Recognition of a DinB family protein by a minibinder

A lone tryptophan sits among tyrosines, phenylalanines, histidines and charged residues in the site studied here, on a DinB family protein from Chloroflexota. Its designed partner is a helical minibinder of 93 residues. Every structure and every change in binding is computed rather than measured.

Target sequence: MTIGIEIANNLHNELTLSREIIGRLPTELLDWKPHPKSPSAGELSVHITDMFEWIKLAATSDELDYASKSFEVYRPHSTNDLLDYFDRSTNSAAAAVAAMSDSYMRENWIVRNGDRIFFSRPREEVIRVDCLHHVIHHRGQLTVYFRLNDIILPGVYGPNSEE

Starting binder: HPSLSSLDAMMSFDVYEKAKKLLDLLESSNPEENREEIAELASEVARESGLDDEQRPAFVDAVKNGSGGGGESSRIVKRVLKMLIFLYRAFWQ

Predicted starting complex, target first:
Amino acid sequence: MTIGIEIANNLHNELTLSREIIGRLPTELLDWKPHPKSPSAGELSVHITDMFEWIKLAATSDELDYASKSFEVYRPHSTNDLLDYFDRSTNSAAAAVAAMSDSYMRENWIVRNGDRIFFSRPREEVIRVDCLHHVIHHRGQLTVYFRLNDIILPGVYGPNSEE
Amino acid sequence: HPSLSSLDAMMSFDVYEKAKKLLDLLESSNPEENREEIAELASEVARESGLDDEQRPAFVDAVKNGSGGGGESSRIVKRVLKMLIFLYRAFWQ
């Protein structure tokens, strides 16, 4: 089993869970914040989605250069809009990772802004640590947003006890 | 020292919020109606952001030349704001 296939199997699970959790966010709570300095629930959901896009970029390119990349600063107006953004942003990410050779996984991926290099690290580390662990971290934050607003979480509160 | 420079290069939460608001105003249907607020926010973002020595003057010039809407200067300002927002979010805790 290659590193890519192993990570892609885990990525399938994380994509499925993340989509389900994000899809439970009511449209009227997209702008809700637990604190003025916290991201809104919509912003946090977009950020989780963007980390999956970073995985796809690491799998399919040699670098992310902020000076040359066109960015979408996405703002959802409904949960359905957010799910559409999730689907188009994460499409083929698992397939791209599964196709990576072990040697490609070990090569450095670069994040820069023009001449300023923020980091240069093996793609495996970027995908596992900067992206997947980062998704899990922020998704954990999002579940607290849900609890504060009495939103039922998948498989956390026992599906038969609250559904 | 690179870690300290990295902290100095990252914009604060307050500047991040100003960058988001400025982008929203520039992308609104009537940016001209908010010309004074756009100019103030752009000045604050230019002063307090983590733009490098090449990006900051380009941003300032674009703000000065593009406050009237939709031209090349406005596109430059929006591009820089989007970059700043993504950089801030990349280091969200």
């Amino acid at each position: 089993m290659t590193i890519g296939i192993e990570i892609a199997n885990n990525l399938h699970n994380e994509l499925t869970l993340s989509r389900e959790i994000i899809g439970r966010l009511p449209t009227e709570l997209l702008d809700w914040k637990p604190h003025p300095k916290s991201p809104s629930a919509g912003e946090l959901s977009v950020h989780i989605t963007d980390m999956f896009e970073w995985i796809k970029l690491a799998a399919t390119s040699d670098e992310l250069d902020y000076a040359s990349k066109s960015f979408e600063v996405y703002r959802p107006h409904s949960t359905n809009d957010l799910l559409d953004y999730f689907d188009r942003s994460t499409n083929s990410a698992a397939a791209a990772v599964a196709a990576m050779s072990d040697s490609y996984m070990r090569e450095n991926w670069i994040v820069r802004n023009g001449d300023r290099i923020f980091f240069s690290r093996p793609r495996e580390e970027v995908i596992r640590v900067d992206c997947l662990h980062h998704v899990i971290h922020h998704r954990g934050q999002l579940t607290v947003y849900f609890r504060l607003n009495d939103i039922i979480l998948p498989g956390v509160y026992g599906p038969n006890s609250e559904e | 020292h690179p870690s300290l420079s990295s902290l100095d290069a990252m914009m604060s939460f307050d500047v991040y919020e100003k960058a988001k608001k400025l982008l929203d105003l520039l992308e609104s249907s009537n940016p001209e109606e908010n010309r004074e607020e756009i100019a103030e926010l752009a000045s604050e973002v230019a002063r307090e952001s983590g733009l490098d020595d090449e990006q900051r003057p380009a941003f300032v010039d674009a703000v000065k030349n593009g406050s009237g809407g939709g031209g090349e200067s406005s596109r430059i300002v929006k591009r820089v704001l989007k970059m700043l927002i993504f950089l801030y979010r990349a280091f969200w805790q």

Mutations always refer to the binder, and each trial modifies the best sequence so far, called the working design. At the outset, the binder's fifth helix lies against target Y66, V73 and F118, while its second helix forms salt bridges with target E43 and R75.

In the first trial, F13Y+K82Q+L87M+W92S is predicted to be highly detrimental to binding. Beforehand, binder F13 rests on target K37, K82 on target V73, L87 on target Y66 and F118, and W92 on target P39, E43 and H47. The variant cannot be placed reliably on the target, and no single mutation can be blamed.

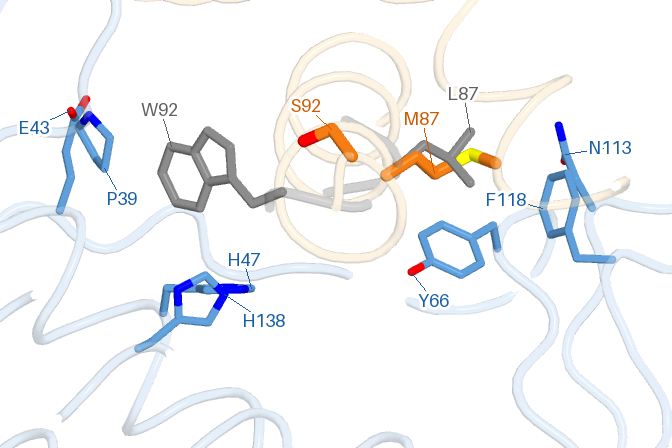
W92S and L87M overlaid on the earlier pose near target H47, Y66 and F118, with old side chains gray, new ones orange and target residues blue. These views use one predicted model apiece and draw its polar contacts as dashes; the text goes by what most predictions agree on, which may be fewer bonds.

Binding is next evaluated for F86K+A90V+W92Y, which hurts it in the prediction. Binder K86 trades broad aromatic packing for a salt bridge to target D50 and a hydrogen bond to the backbone of target E72, and binder V90 reaches target M51 and W54. However, binder Y92 keeps none of the tryptophan's contacts, and neighboring Q93 loses its backbone hydrogen bonds to target H137 and Q141. These effects cannot be separated here.

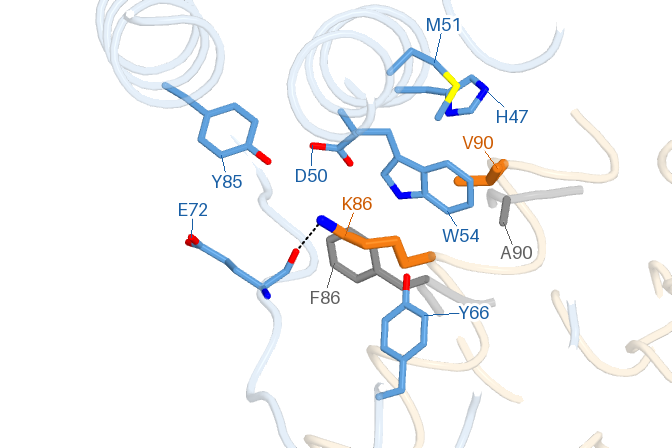
F86K and A90V with target D50, M51, W54 and E72.

A note on Y16E: predicted binding goes down sharply. Binder Y16 only grazes target E43, yet its replacement leaves no dependable model of the complex. The ring may support the binder's own structure, and an acid beside target E43 could add repulsion.

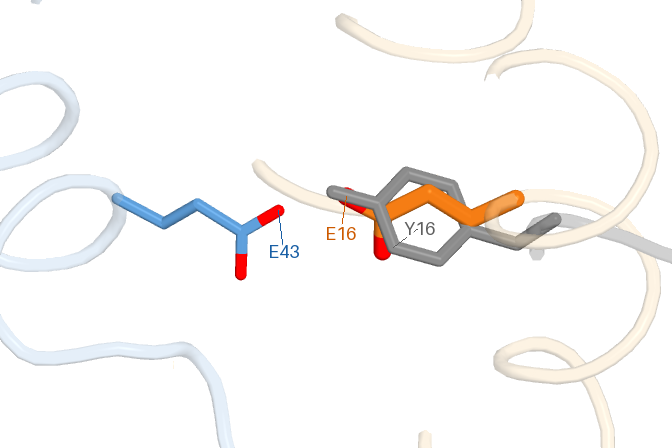
Y16E overlaid on the earlier pose beside target E43.

Calculations indicate that M11V+D52L+F86K strongly favors complex formation, and it becomes the working design. Binder K86 pairs with target D50 while packing against target F71 and V73. Lysine plausibly suits this spot because it offers a charged tip to the acid and a hydrocarbon stem to the nonpolar neighbors. Binder loop positions 11 and 52 make no lasting contact before or after, but binder P2 now meets target R121, and M10 meets target F118. Since F86K also appeared in a losing combination, the credit belongs to the set.

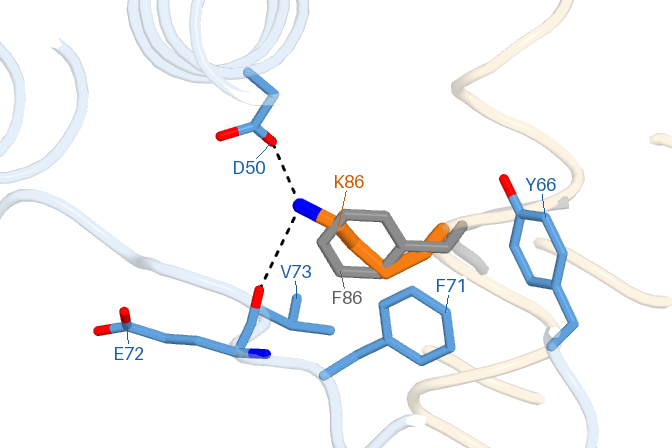
F86K with target D50, Y66, F71 and V73.

When K86Y+L87F+R89W is introduced into this working design, modelled binding declines. Binder Y86 hydrogen-bonds to target W54, F87 retains contact with target Y66 and F118, and W89 lies against target P39, E43 and H47. The salt bridges from binder K86 to target D50 and from binder R89 to target E43 both disappear, suggesting that aromatic packing does not repay the lost charge pairing.

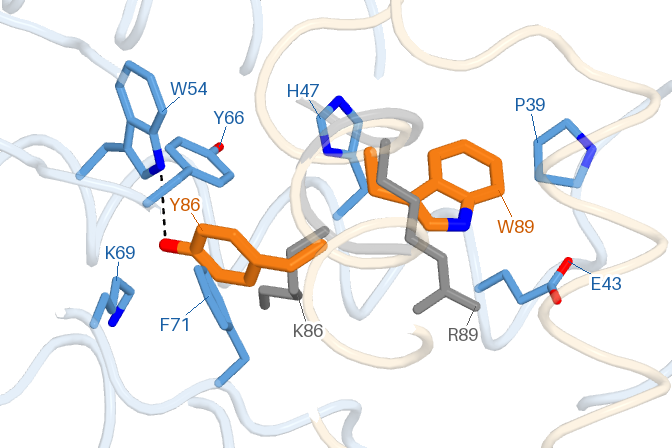
K86Y and R89W with target E43, H47, W54 and Y66.

Swapping in L4V+R47E+L87M+W92S is expected to leave an about equally good binder, so the set is not kept. Binder M87 covers the same target rings as leucine, while V4 and E47 have no steady partner. Binder S92 gives up the tryptophan's contacts and Q93 its hydrogen bonds. New contacts elsewhere, including binder A90 against target W54, may compensate.

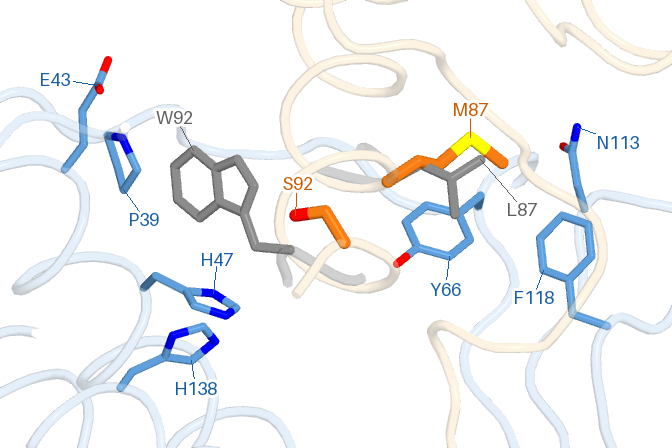
W92S and L87M with target P39, H47, Y66 and F118.

Y16Q+L51E+R79T+I85E is computed to be very detrimental relative to the working design. No trustworthy pose emerges. Previously, binder L51 and I85 lie against target F118 and V73, respectively, and binder R79 hydrogen-bonds to the backbone of target A67. Putting acids on nonpolar contacts is a plausible cost, though the set also removes the binder's Y16 ring again.

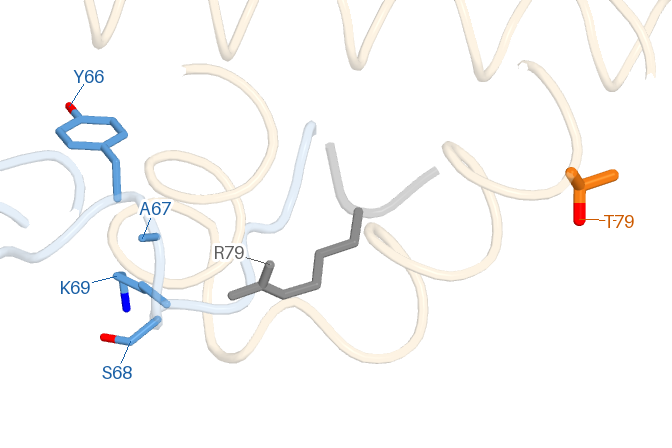
R79T overlaid on the earlier pose near target Y66, A67 and K69.

Evaluation of H1S+S3R+L22A+L87M predicts that it helps binding, and all four mutations are carried forward. Binder M87 keeps target Y66 and F118 and also reaches target N113, perhaps through its flexibility. Binder A22 stays off the interface, although adjacent L23 gains contact with target V73. Binder S1 only brushes target R121, and R3 brings a like charge near that same arginine. The source of the gain is unresolved, particularly as L87M was also part of a neutral set.

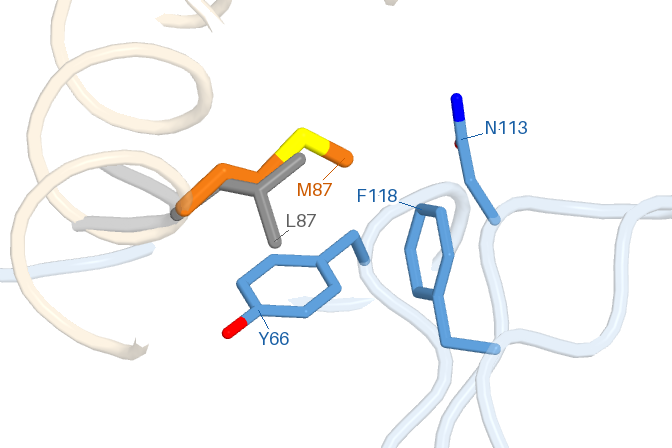
L87M with target Y66, N113 and F118.

For P2H+L4A+D24E, predicted binding stays about level, and the working design is unchanged. Binder positions 2 and 4 lose only glancing contacts with target R121 and F119. Binder E24 preserves the salt bridge to target R75, so either acid appears to serve.

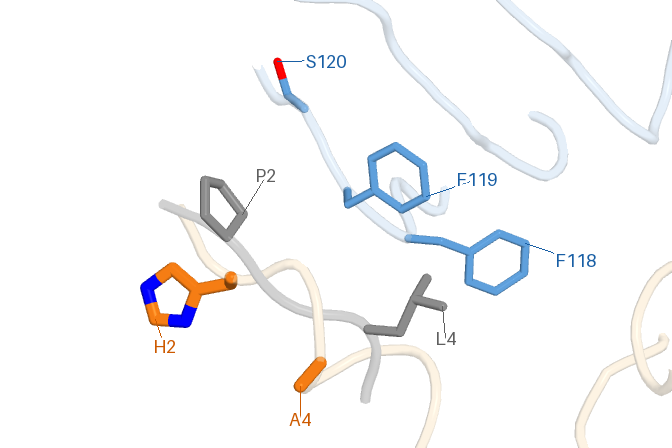
P2H and L4A with target F118, F119 and S120.

Calculations indicate that A9V is roughly neutral toward complex formation, and it is set aside. Binder A9 touches target F118 whereas valine finds no stable contact, which suggests that this interaction contributes little.

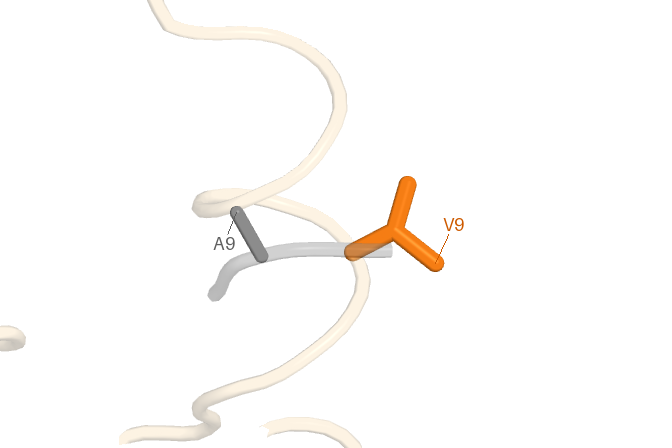
A9V, with the old binder overlaid on the new pose and no target residue close enough to draw.

When L4V is introduced alone, modelled binding holds steady. Valine settles against target F119, which the leucine only skims, while binder K82 loses contact with target F71. The changes may offset each other, and leucine is retained.

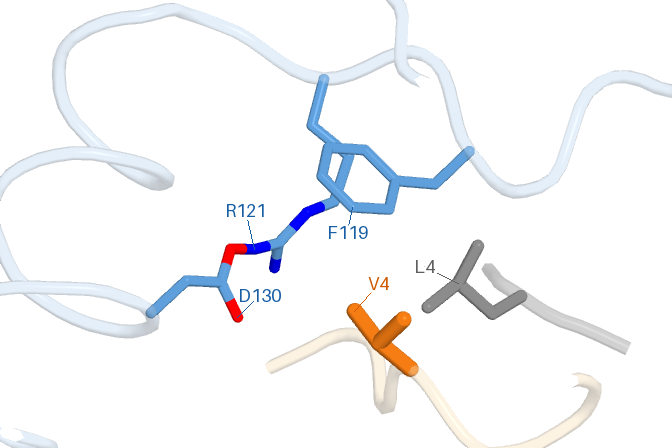
L4V near target F119, R121 and D130, with the old binder overlaid on the new pose.

Swapping in D8F+L23A+K86I+W92F is predicted to leave a much weaker binder. Its placement is too uncertain to assign new contacts. Isoleucine cannot reproduce binder K86's salt bridge to target D50, and alanine has less reach toward target V73 than binder L23. Either could matter, as could the changes at binder D8, near target R116, and W92, against target H47.

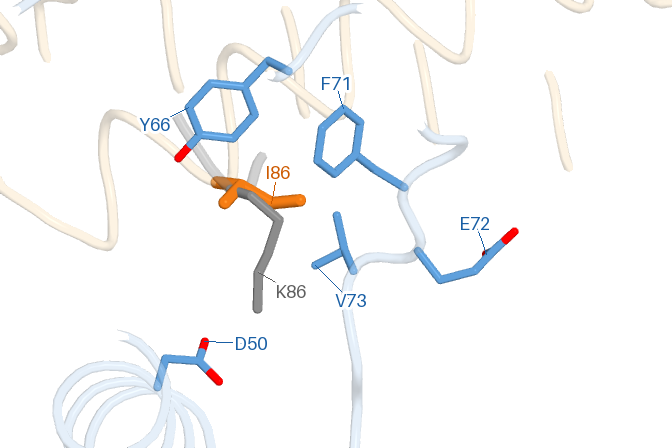
K86I with target D50, F71, E72 and V73.

F13L+Q55E+R89K is likely, by calculation, to be severely detrimental to binding. Binder L13 still rests on target K37, and E55 keeps the hydrogen bond to target N113. Binder E55 also gains a salt bridge to target R116, but binder D53 loses its own, and L51 loses its backbone bond to target N113. Binder K89 no longer pairs with target E43, so arginine's longer reach may matter, although the rearranged polar network could also be responsible.

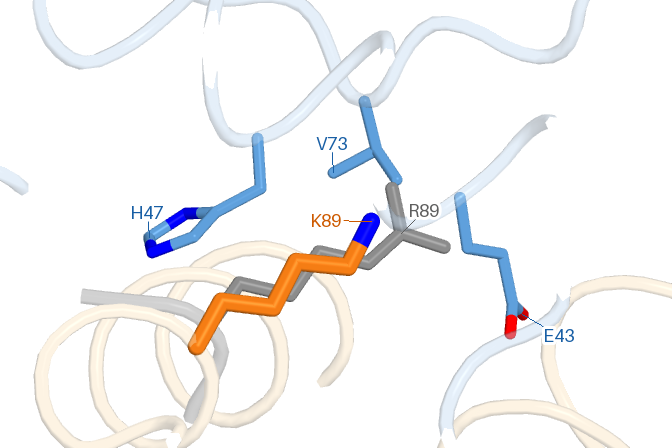
R89K with target E43, H47 and V73.

Binding is evaluated for W92A, which is predicted to help and joins the working design. Alanine abandons the packing against target P39, E43 and H47, and binder Q93 loses its backbone hydrogen bonds. At the other end of the chain, binder S1 bonds to the backbone of target S120, R3 packs against target R121, and the L4 backbone bonds to target D130. Removing the bulky ring may let this design seat its N-terminus better. The earlier sets that replaced this tryptophan brought no gain, so the benefit may depend on the substitute and its context.

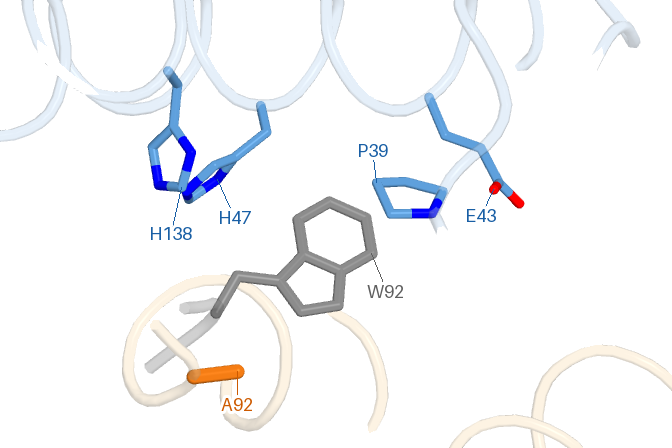
W92A with target P39, E43, H47 and H138.

With A58E, predicted binding goes down. Neither side chain contacts the target steadily, yet binder S1 loses its bond to target S120 and R3 leaves target R121. The local contacts do not explain this indirect effect, and alanine stays.

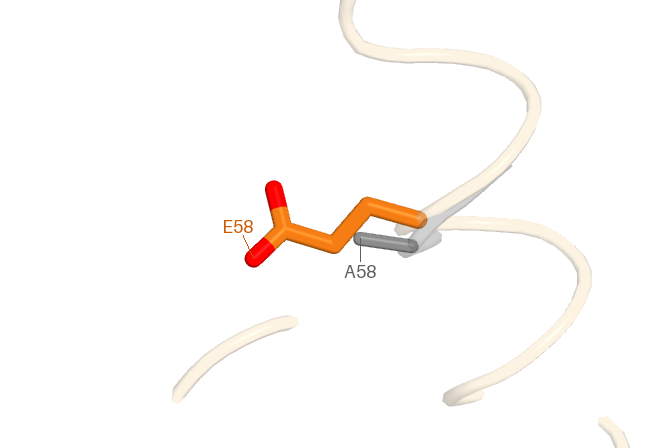
A58E, with no target residue close enough to draw.

The best design overall carries H1S+S3R+M11V+L22A+D52L+F86K+L87M+W92A. It is predicted to bind far better than the starting binder, with a confidently modelled interface.

Final binder: SPRLSSLDAMVSFDVYEKAKKALDLLESSNPEENREEIAELASEVARESGLLDEQRPAFVDAVKNGSGGGGESSRIVKRVLKMLIKMYRAFAQ

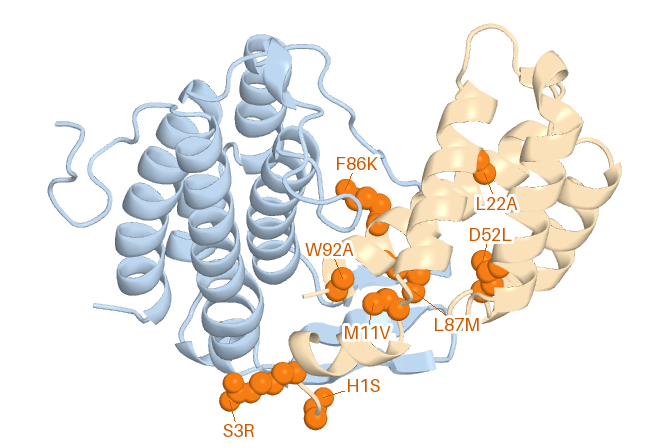
The final complex, with the target pale blue, the binder pale orange and side chains that differ from the start as orange spheres.

The predictions favor a binder that combines charge pairing with nonpolar packing along its fifth helix. Lysine at binder position 86 meets target D50 while lying on target F71 and V73, and arginine at 89 supplies a bridge to target E43 in earlier working designs, though not in the final model. Nonpolar binder residues M83, M87 and F91 cover the patch formed by target Y66, F71 and F118, while binder L23 and I85 meet target V73. Around this core, the favored design has a base at 20 for target E43, an acid at 24 for target R75, and polar contacts from binder D53 and Q55 to target R116 and N113.

The predictions also favor alanine over tryptophan at binder position 92, with the N-terminus seated along target F119 to R121. They disfavor glutamate at binder positions 16 and 58, despite little direct contact there. Less certainly, because the evidence comes from combined mutations, they argue against replacing binder K86 or R89 and against putting acids at binder L51 and I85.